User: A helical proline, ringed by antibody side chains, marks this site on the SbtR-like C-terminal domain of a Terrabacteria transcriptional regulator.

The target is: MLIASEGLPHAALARWVDFFVDFLVTKHGLAEVSPSNDPAFKSLHSYFLDRLVPICAQLLEAAASAGEILPDTDPTELLRGIGNLCIGAENNPRYNARRMVRLLIAGLSRQ

The starting antibody Fv is: VH: EVKLVESGGGLVKPGGSLKLSCTASGITFSDYFMSWVRQIPEKRLEWVASIMPKGGALYPDSVKGRFTISRDNVRNILYLQMSSLRSEDTALYYCARALAFDYWGQGTLVTVSS VL: DIVMTQAAFSNPVTLGTSASISCRSTKSLRNSEGDDSLYWYLQKPGQSPQLLIYQNSNRFSGVPDRFSSSGSGTDFTLRISRVEAEDVGVYYCAQNKEDPFTFGGGTKLEIK

Structure prediction before any mutation:
């Protein structure tokens, strides 16, 4: 589903990423790294990543096709990077994970 | 020690309803997906439902619209509301943790028979 | 739906020797993290299933190292070295790569 019919693809990606950050931060500890031998959290991460990567890829491809970003941004790496930027956000009022993620997404732009 | 204890099974006629409960202890219940898995008399295991910590639910087509999974994160109880029961729903119903099913209860038997 | 296929019986084995149990899926279980979303469970007589292996390469806590799983994609094998009497039961493979999550039909381990 398109986020907005009149919006630029990079802006659609940014809006989708803001929604994804809300999901990670307000929920479920999905940004937190599970213990390596915890099948419960390992299965959780795999479940969501498998479903989110295709959506992120579609948004990245649309932005690249419109000439707004470089065409070789890997969606799995991007989603992992966003998750890493969200670690510790709830416990540190001086750290604004959403702002850092917005900087990352803006940095994908061609100059 | 993780402990999952199911209850609420019994005999019910086709078209009837039944609500199962699972009490969890030894875990921070509200952190986990929780699941129901059933074992049909032919020894087949079948996933029935899963629920996210904040209540998003997943179902296979075989029970979608008839079964509702829910949870009480204060009392650490997982529920399965079953409606429009059919004979093929006869099974031993297990409570299991997460999508990995890393811990299982002992099961509660549901029999759907005329 | 991903169909998980197992033979109903293993070849009978002598105590102390090795057993292998096969599982095949109709689609690749390789997830976005590069792991296989393949799980093994043991159901001993009169008991609930218990997790042995998660995501193909990881033994669950408390599972002896004589249990291991190999393969990738669509073909997987649970190997039990030095089979003991307590290993008797039915072994199930399962996947949670795609909805609906599905189990194999189970393989009964038999001892000569």
């Amino acid at each position: 589903m398109l986020i907005a019919s009149e919006g630029l693809p990079h802006a659609a990606l940014a809006r989708w990423v803001d929604f994804f950050v809300d999901f990670l931060v307000t929920k479920h500890g999905l940004a937190e790294v599970s213990p390596s031998n915890d099948p419960a959290f390992k299965s959780l991460h795999s479940y969501f990543l498998d479903r989110l990567v295709p959506i992120c890829a579609q948004l990245l491809e649309a932005a690249a096709s419109a000439g707004e970003i470089l065409p070789d941004t890997d969606p799995t790496e991007l989603l992992r990077g966003i998750g890493n930027l969200c670690i510790g956000a709830e416990n540190n009022p001086r750290y604004n994970a959403r702002r850092m993620v917005r900087l990352l997404i803006a940095g994908l732009s061609r100059q | 020690e993780v402990k999952l204890v199911e209850s609420g099974g019994g005999l019910v006629k086709p078209g009837g309803s039944l609500k199962l409960s699972c009490t969890a202890s030894g875990i921070t219940f509200s952190d986990y997906f929780m699941s129901w898995v059933r074992q049909i008399p032919e020894k087949r295991l079948e996933w029935v439902a899963s629920i996210m910590p904040k209540g998003g639910a997943l179902y296979p087509d075989s029970v979608k619209g008839r079964f509702t999974i829910s949870r009480d994160n204060v009392r650490n109880i997982l529920y399965l509301q079953m409606s429009s029961l059919r004979s093929e729903d006869t099974a031993l119903y297990y409570c299991a943790r997460a999508l990995a099913f890393d811990y299982w209860g002992q099961g509660t038997l549901v029999t759907v028979s005329s | 739906d991903i169909v998980m296929t197992q033979a109903a019986f293993s070849n009978p084995v002598t105590l102390g020797t090795s057993a292998s149990i096969s599982c095949r899926s109709t689609k690749s279980l390789r997830n976005s993290e590069g792991d296989d979303s393949l799980y093994w469970y043991l159901q001993k007589p009169g008991q609930s299933p218990q997790l042995l292996i998660y995501q193909n390469s990881n033994r669950f806590s408390g599972v002896p190292d004589r249990f291991s799983s190999s393969g990738s994609g669509t073909d997987f094998t649970l190997r039990i070295s030095r089979v003991e009497a307590e290993d008797v039961g039915v072994y199930y493979c399962a996947q949670n790569k795609e909805d609906p999550f599905t189990f194999g039909g189970g393989t009964k381990l038999e001892i000569k």

How should I read its mutants?

Model: All structures and binding changes are computed from modelled interfaces, not measured. HC and LC mark the binder's heavy and light chains, each numbered sequentially; unmarked residues are the target's.

User: HC Asp31 grazes Phe41, and LC Ser37 has no steady contact. True or false: HC Asp31 to Lys with LC Ser37 to Asp costs binding.

Model: False; predicted binding improves, and both changes stay. The lysine forms a salt bridge with Glu32, probably outweighing the new aspartate's proximity to the like-charged Asp50.

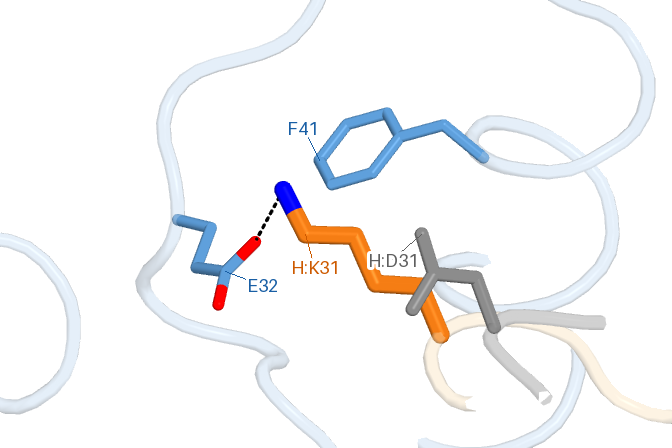
HC Asp31 to Lys near Glu32 and Phe41, with the old side chain gray, the new orange and the target blue. Here and below, any dashes link polar atoms that lie close in one sampled model; the text follows the consensus of the predictions, so the two can differ.

User: HC Lys31 pairs with Glu32, HC Asp102 touches Pro39 near Asp38, and LC Asn58 grazes Lys42. Does HC Lys31 to Gln, HC Asp102 to Leu and LC Asn58 to Trp do anything?

Model: Yes, it greatly weakens predicted binding. Leucine meets Pro39 and Ala40, and tryptophan meets Lys42, but that apparently cannot offset losing the salt bridge and other contacts with Pro39.

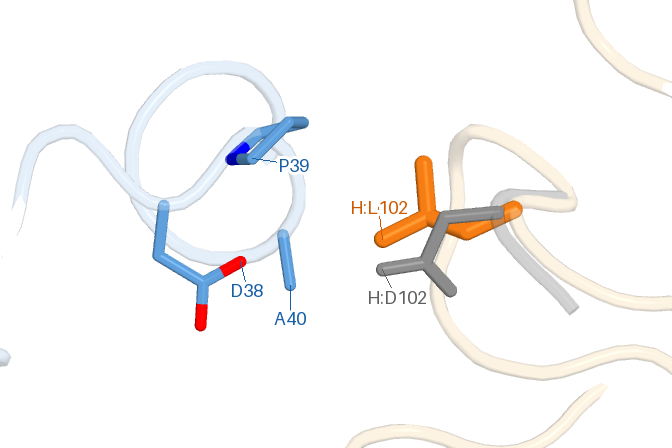
HC Asp102 to Leu beside Asp38, Pro39 and Ala40.

User: Predict the consequence of HC Lys54 to Gly, LC Glu33 to Asp and LC Asn58 to Asp. HC Lys54 touches Lys27; LC Glu33 reaches His45, Ser46, Leu49 and Arg80; LC Asn58 brushes Lys42.

Model: Probably stronger engagement, making this the best design so far. LC Asp33 keeps only a hydrogen bond to His45, but LC Asp58 pairs with Lys42. Removing a lysine from beside Lys27 may also ease repulsion.

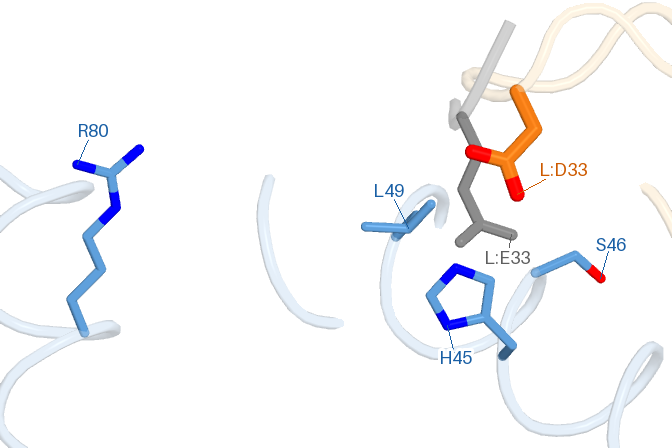
LC Glu33 to Asp with His45, Ser46, Leu49 and Arg80.

User: HC Leu99 lies against Leu44 and Tyr47, HC Asp102 against Pro39. How does HC Leu99 to Pro with HC Asp102 to Glu rank against the best design so far?

Model: Below it, in the prediction. The proline touches Ala40, Ser43 and Leu44 but misses Tyr47, while the glutamate leaves Pro39. Both losses may matter.

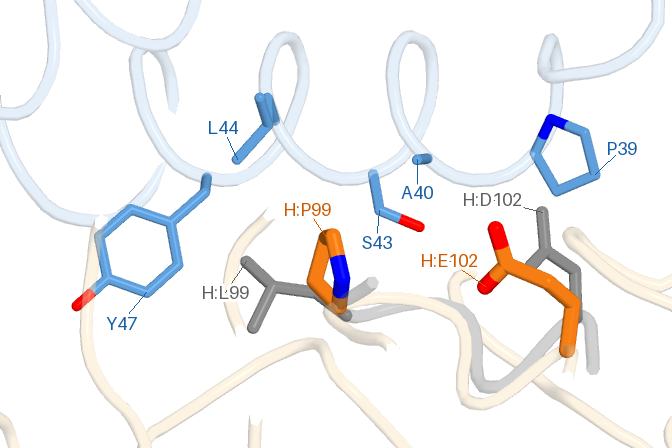
HC Leu99 to Pro and HC Asp102 to Glu among Pro39, Leu44 and Tyr47.

User: HC Thr28 grazes Val33, HC Leu58 touches Phe19 and Tyr47, and LC Tyr54 covers Asn37, Asp38, Pro39 and Lys42. Up, down or flat: HC Thr28 to Gly, HC Leu58 to Ala and LC Tyr54 to His?

Model: Far down, as modelled. Glycine and alanine hold nothing, and histidine keeps only Asn37 and Pro39. Smaller side chains likely bury less surface, and the Glu32 bridge also disappears.

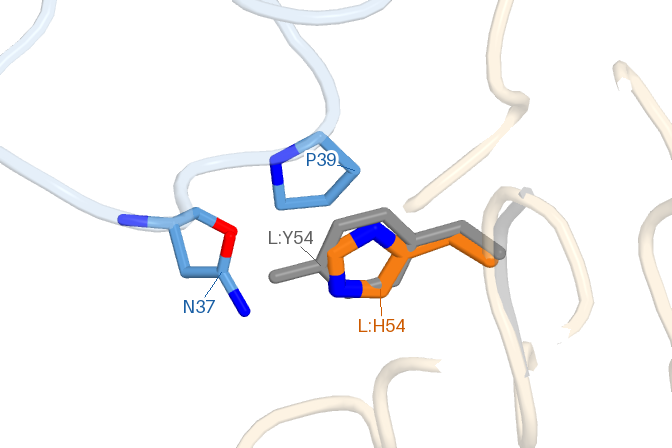
LC Tyr54 to His near Asn37 and Pro39, with the old binder overlaid on the new pose.

User: HC Lys31 touches Gly29 and Val33 besides Glu32; LC Asp35 skims Lys42. True or false: HC Lys31 to Asn with LC Asp35 to Ile costs binding.

Model: True, the predicted loss is large. Isoleucine finds no partner, and asparagine merely brushes Phe41, probably lacking the reach and charge for Glu32.

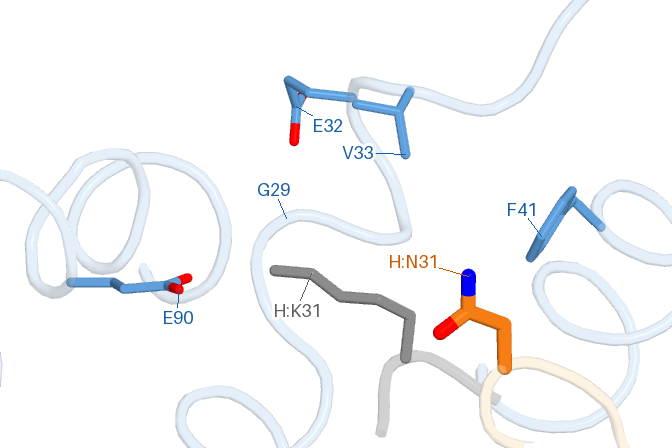
HC Lys31 to Asn near Gly29, Glu32, Val33 and Phe41.

User: Does HC Lys31 to Gln, HC Gly54 to Tyr and HC Asp102 to Gly affect binding? The originals respectively bridge to Glu32, skim Asp22 and touch Pro39.

Model: Yes, predicted binding falls sharply. Tyrosine rests on Asp22, but glutamine retains only Gly29 and the new glycine leaves Pro39. Losing the positive charge is again a suspect, though never tested alone.

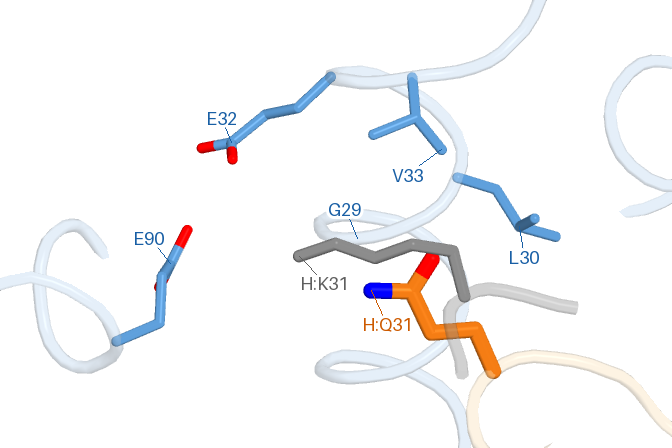
HC Lys31 to Gln near Gly29, Glu32 and Val33.

User: Predict the effect of HC Leu99 to Gln, HC Asp102 to Thr and LC Ser32 to Ala. The leucine touches Leu44 and Tyr47, the aspartate touches Pro39, and the serine hydrogen-bonds to Asp50.

Model: Probably much weaker engagement. Most of those contacts survive, but alanine lacks the hydroxyl that bonded Asp50, and the pose shifts, separating HC Lys31 from Glu32. Polar glutamine may suit its greasy neighbours poorly.

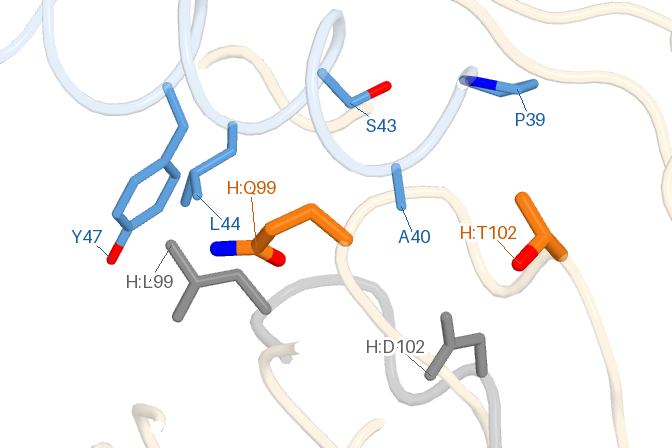
HC Leu99 to Gln and HC Asp102 to Thr among Pro39, Leu44 and Tyr47.

User: HC Arg97 has no steady contact, LC Tyr54 covers Pro39 and its neighbours, and LC Asp99 bonds to Tyr47 and Arg51. Where does HC Arg97 to Ser, LC Tyr54 to Met and LC Asp99 to Trp rank?

Model: Far below the best design so far, by prediction. No reliable docking emerges, so contacts cannot explain the result.

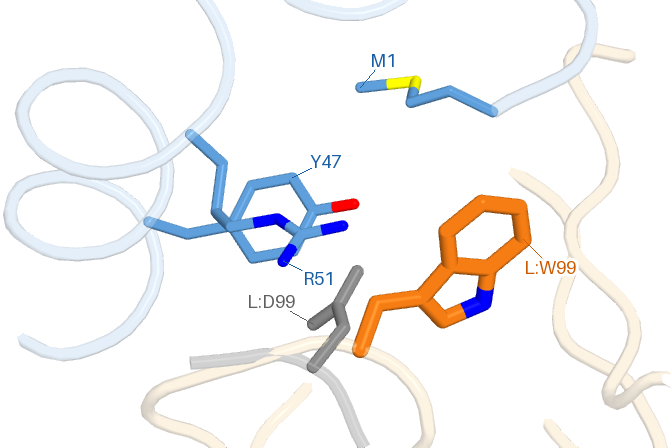
LC Asp99 to Trp with Met1, Tyr47 and Arg51.

User: HC Phe33 touches Phe23, Thr26 and Leu44; LC Ser32 meets Leu49 and Asp50; LC Asp58 pairs with Lys42. Up, down or flat: HC Phe33 to Leu, LC Ser32 to Gly and LC Asp58 to Arg?

Model: Down, the model says. Leucine only grazes Leu44, glycine keeps just a backbone bond to Asp50, and arginine puts positive charge beside Lys42. Each could contribute.

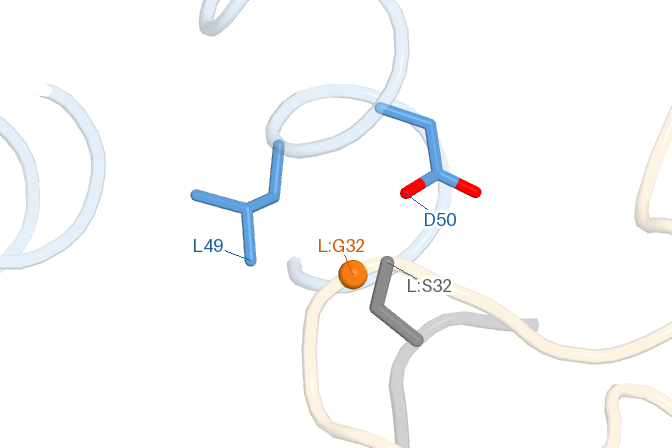
LC Ser32 to Gly beside Leu49 and Asp50.

User: HC Gly54 skims Asp22, and LC Asn31 skims Ser46 and Asp50. True or false: HC Gly54 to Tyr with LC Asn31 to Asp costs binding.

Model: True, predicted binding drops steeply. Tyrosine touches Lys27 and aspartate bonds to Ser46, but Asp50 may repel the added charge. The bulky ring may also displace nearby HC Lys31 and HC Tyr32, which lose contacts.

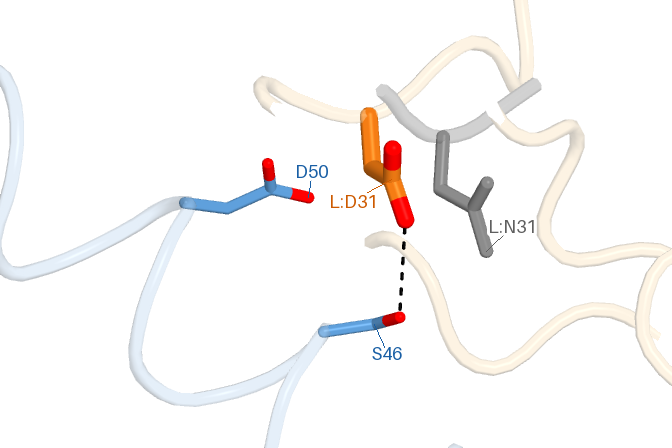
LC Asn31 to Asp beside Ser46 and Asp50.

User: HC Tyr32 spans Leu30, Val33 and Ala40; LC Tyr39 brushes Ser43; LC Asp99 holds Tyr47 and Arg51. Does HC Tyr32 to Leu, LC Tyr39 to Asn and LC Asp99 to Asn matter?

Model: Yes, it is expected to weaken binding greatly. Leucine keeps only Leu30, and neither asparagine makes steady contact. Arg51 probably needs a charged partner.

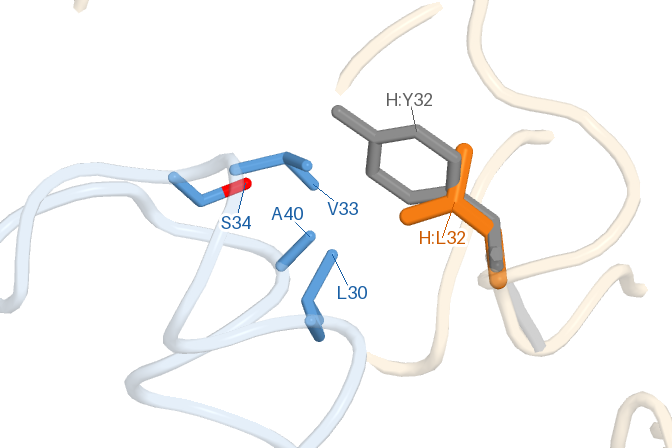
HC Tyr32 to Leu among Leu30, Val33 and Ala40.

User: HC Met52 lies on Phe19, Asp22 and Phe23, and HC Leu58 on Phe19 and Tyr47. Predict the result of HC Met52 to Ser with HC Leu58 to Ala.

Model: Probably weaker engagement. Serine loses contact and alanine just brushes Tyr47, suggesting this aromatic patch needs longer nonpolar side chains.

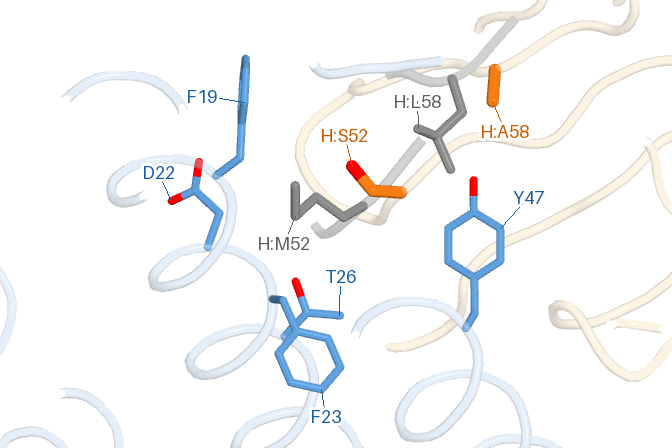
HC Met52 to Ser and HC Leu58 to Ala facing Phe19, Phe23 and Tyr47.

User: HC Tyr32 covers Leu30, Val33 and Ala40, while HC Ala100 touches Pro39 and bonds through its backbone to Ser43. How does HC Tyr32 to Leu with HC Ala100 to Asn rank?

Model: Far below the best design so far, as computed. Leucine only skims Ala40. Asparagine bonds to Pro39's backbone but may crowd the spot, since HC Asp102 and LC Leu51 lose that proline.

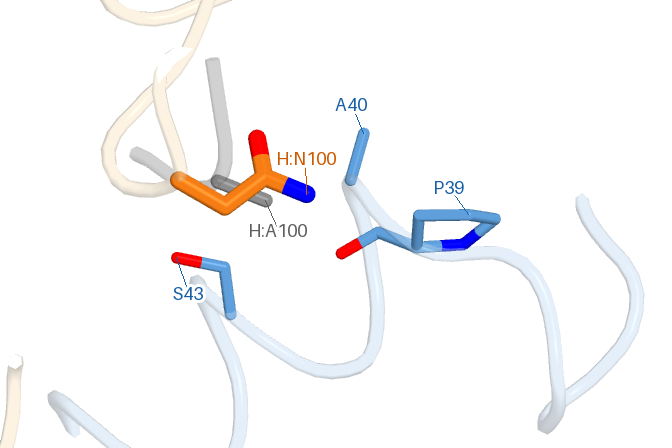
HC Ala100 to Asn beside Pro39, Ala40 and Ser43.

User: HC Thr28 grazes Val33, HC Gly56 grazes Phe19, and LC Asp58 pairs with Lys42. Up, down or flat: HC Thr28 to Ile, HC Gly56 to Met and LC Asp58 to Glu?

Model: Up, by prediction, so these changes carry forward. Isoleucine settles against Val33, and methionine against Phe19 and Asp22. The added packing seemingly outweighs the glutamate's loss of the Lys42 bridge.

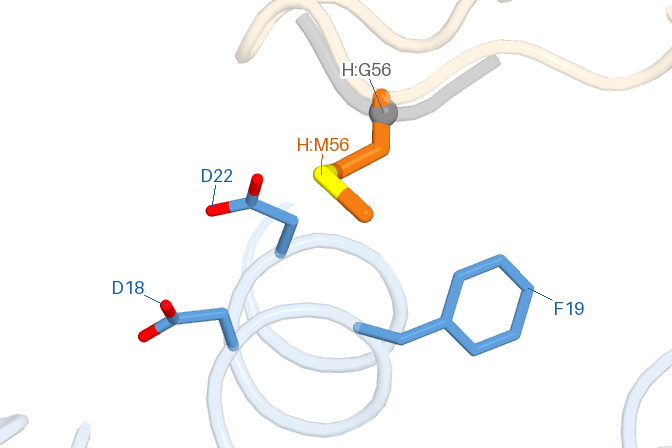
HC Gly56 to Met near Asp18, Phe19 and Asp22.

User: HC Tyr32 still spans Leu30, Val33 and Ala40; LC Asp37 bonds to Ser46 near Asp50. True or false: HC Tyr32 to Ser with LC Asp37 to Leu costs binding.

Model: True, predicted binding declines. Leucine rests on Ser46 without bonding, serine holds nothing, and the Glu32 bridge goes. The tyrosine ring probably fills space that smaller residues cannot.

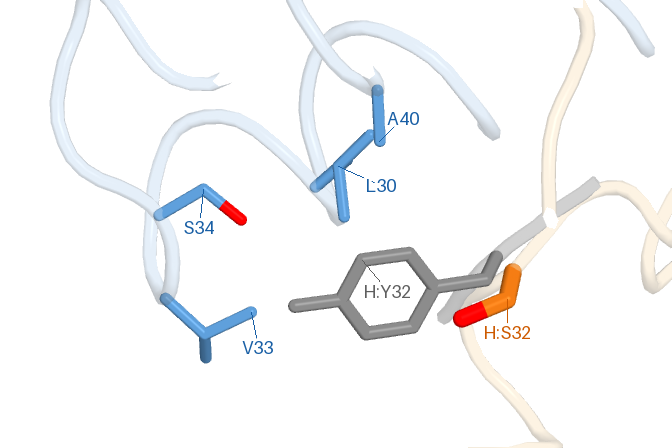
HC Tyr32 to Ser among Leu30, Val33 and Ala40.

User: Which design comes out best, and what does this target want?

Model: The mutant combining HC Ile28, HC Lys31, HC Gly54 and HC Met56 with LC Asp33, LC Asp37 and LC Glu58 is predicted to bind far better than the start.

Its sequence is: VH: EVKLVESGGGLVKPGGSLKLSCTASGIIFSKYFMSWVRQIPEKRLEWVASIMPGGMALYPDSVKGRFTISRDNVRNILYLQMSSLRSEDTALYYCARALAFDYWGQGTLVTVSS VL: DIVMTQAAFSNPVTLGTSASISCRSTKSLRNSDGDDDLYWYLQKPGQSPQLLIYQNSERFSGVPDRFSSSGSGTDFTLRISRVEAEDVGVYYCAQNKEDPFTFGGGTKLEIK

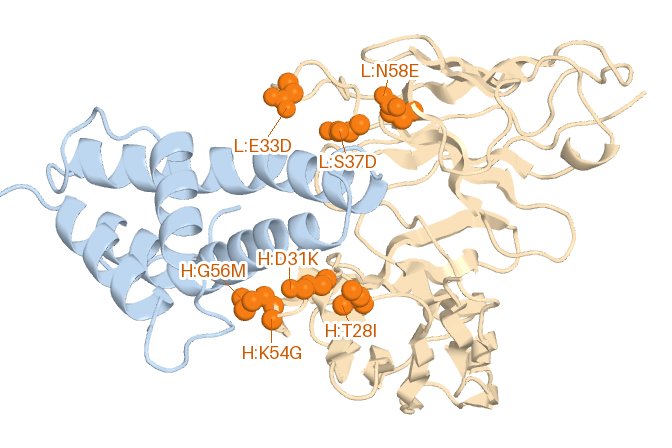
The final complex, target pale blue and binder pale orange, with changed side chains as orange spheres.

The predictions favor opposite charges at the site's edges: HC Lys31 for Glu32 and Glu90, and LC Asp99 for Arg51. They favor nonpolar bulk from HC Phe33, HC Met52, HC Met56, HC Leu58 and HC Leu99 over Phe19, Phe23, Leu44 and Tyr47, and from HC Ile28 and HC Tyr32 against Val33. Pro39 appears best enclosed by aromatic LC Tyr54, small HC Ala100 and HC Asp102.

They disfavor shrinking the large side chains, neutralizing those charges, tyrosine at HC 54 and positive charge facing Lys42. Since changes always come in groups, each individual preference remains an inference.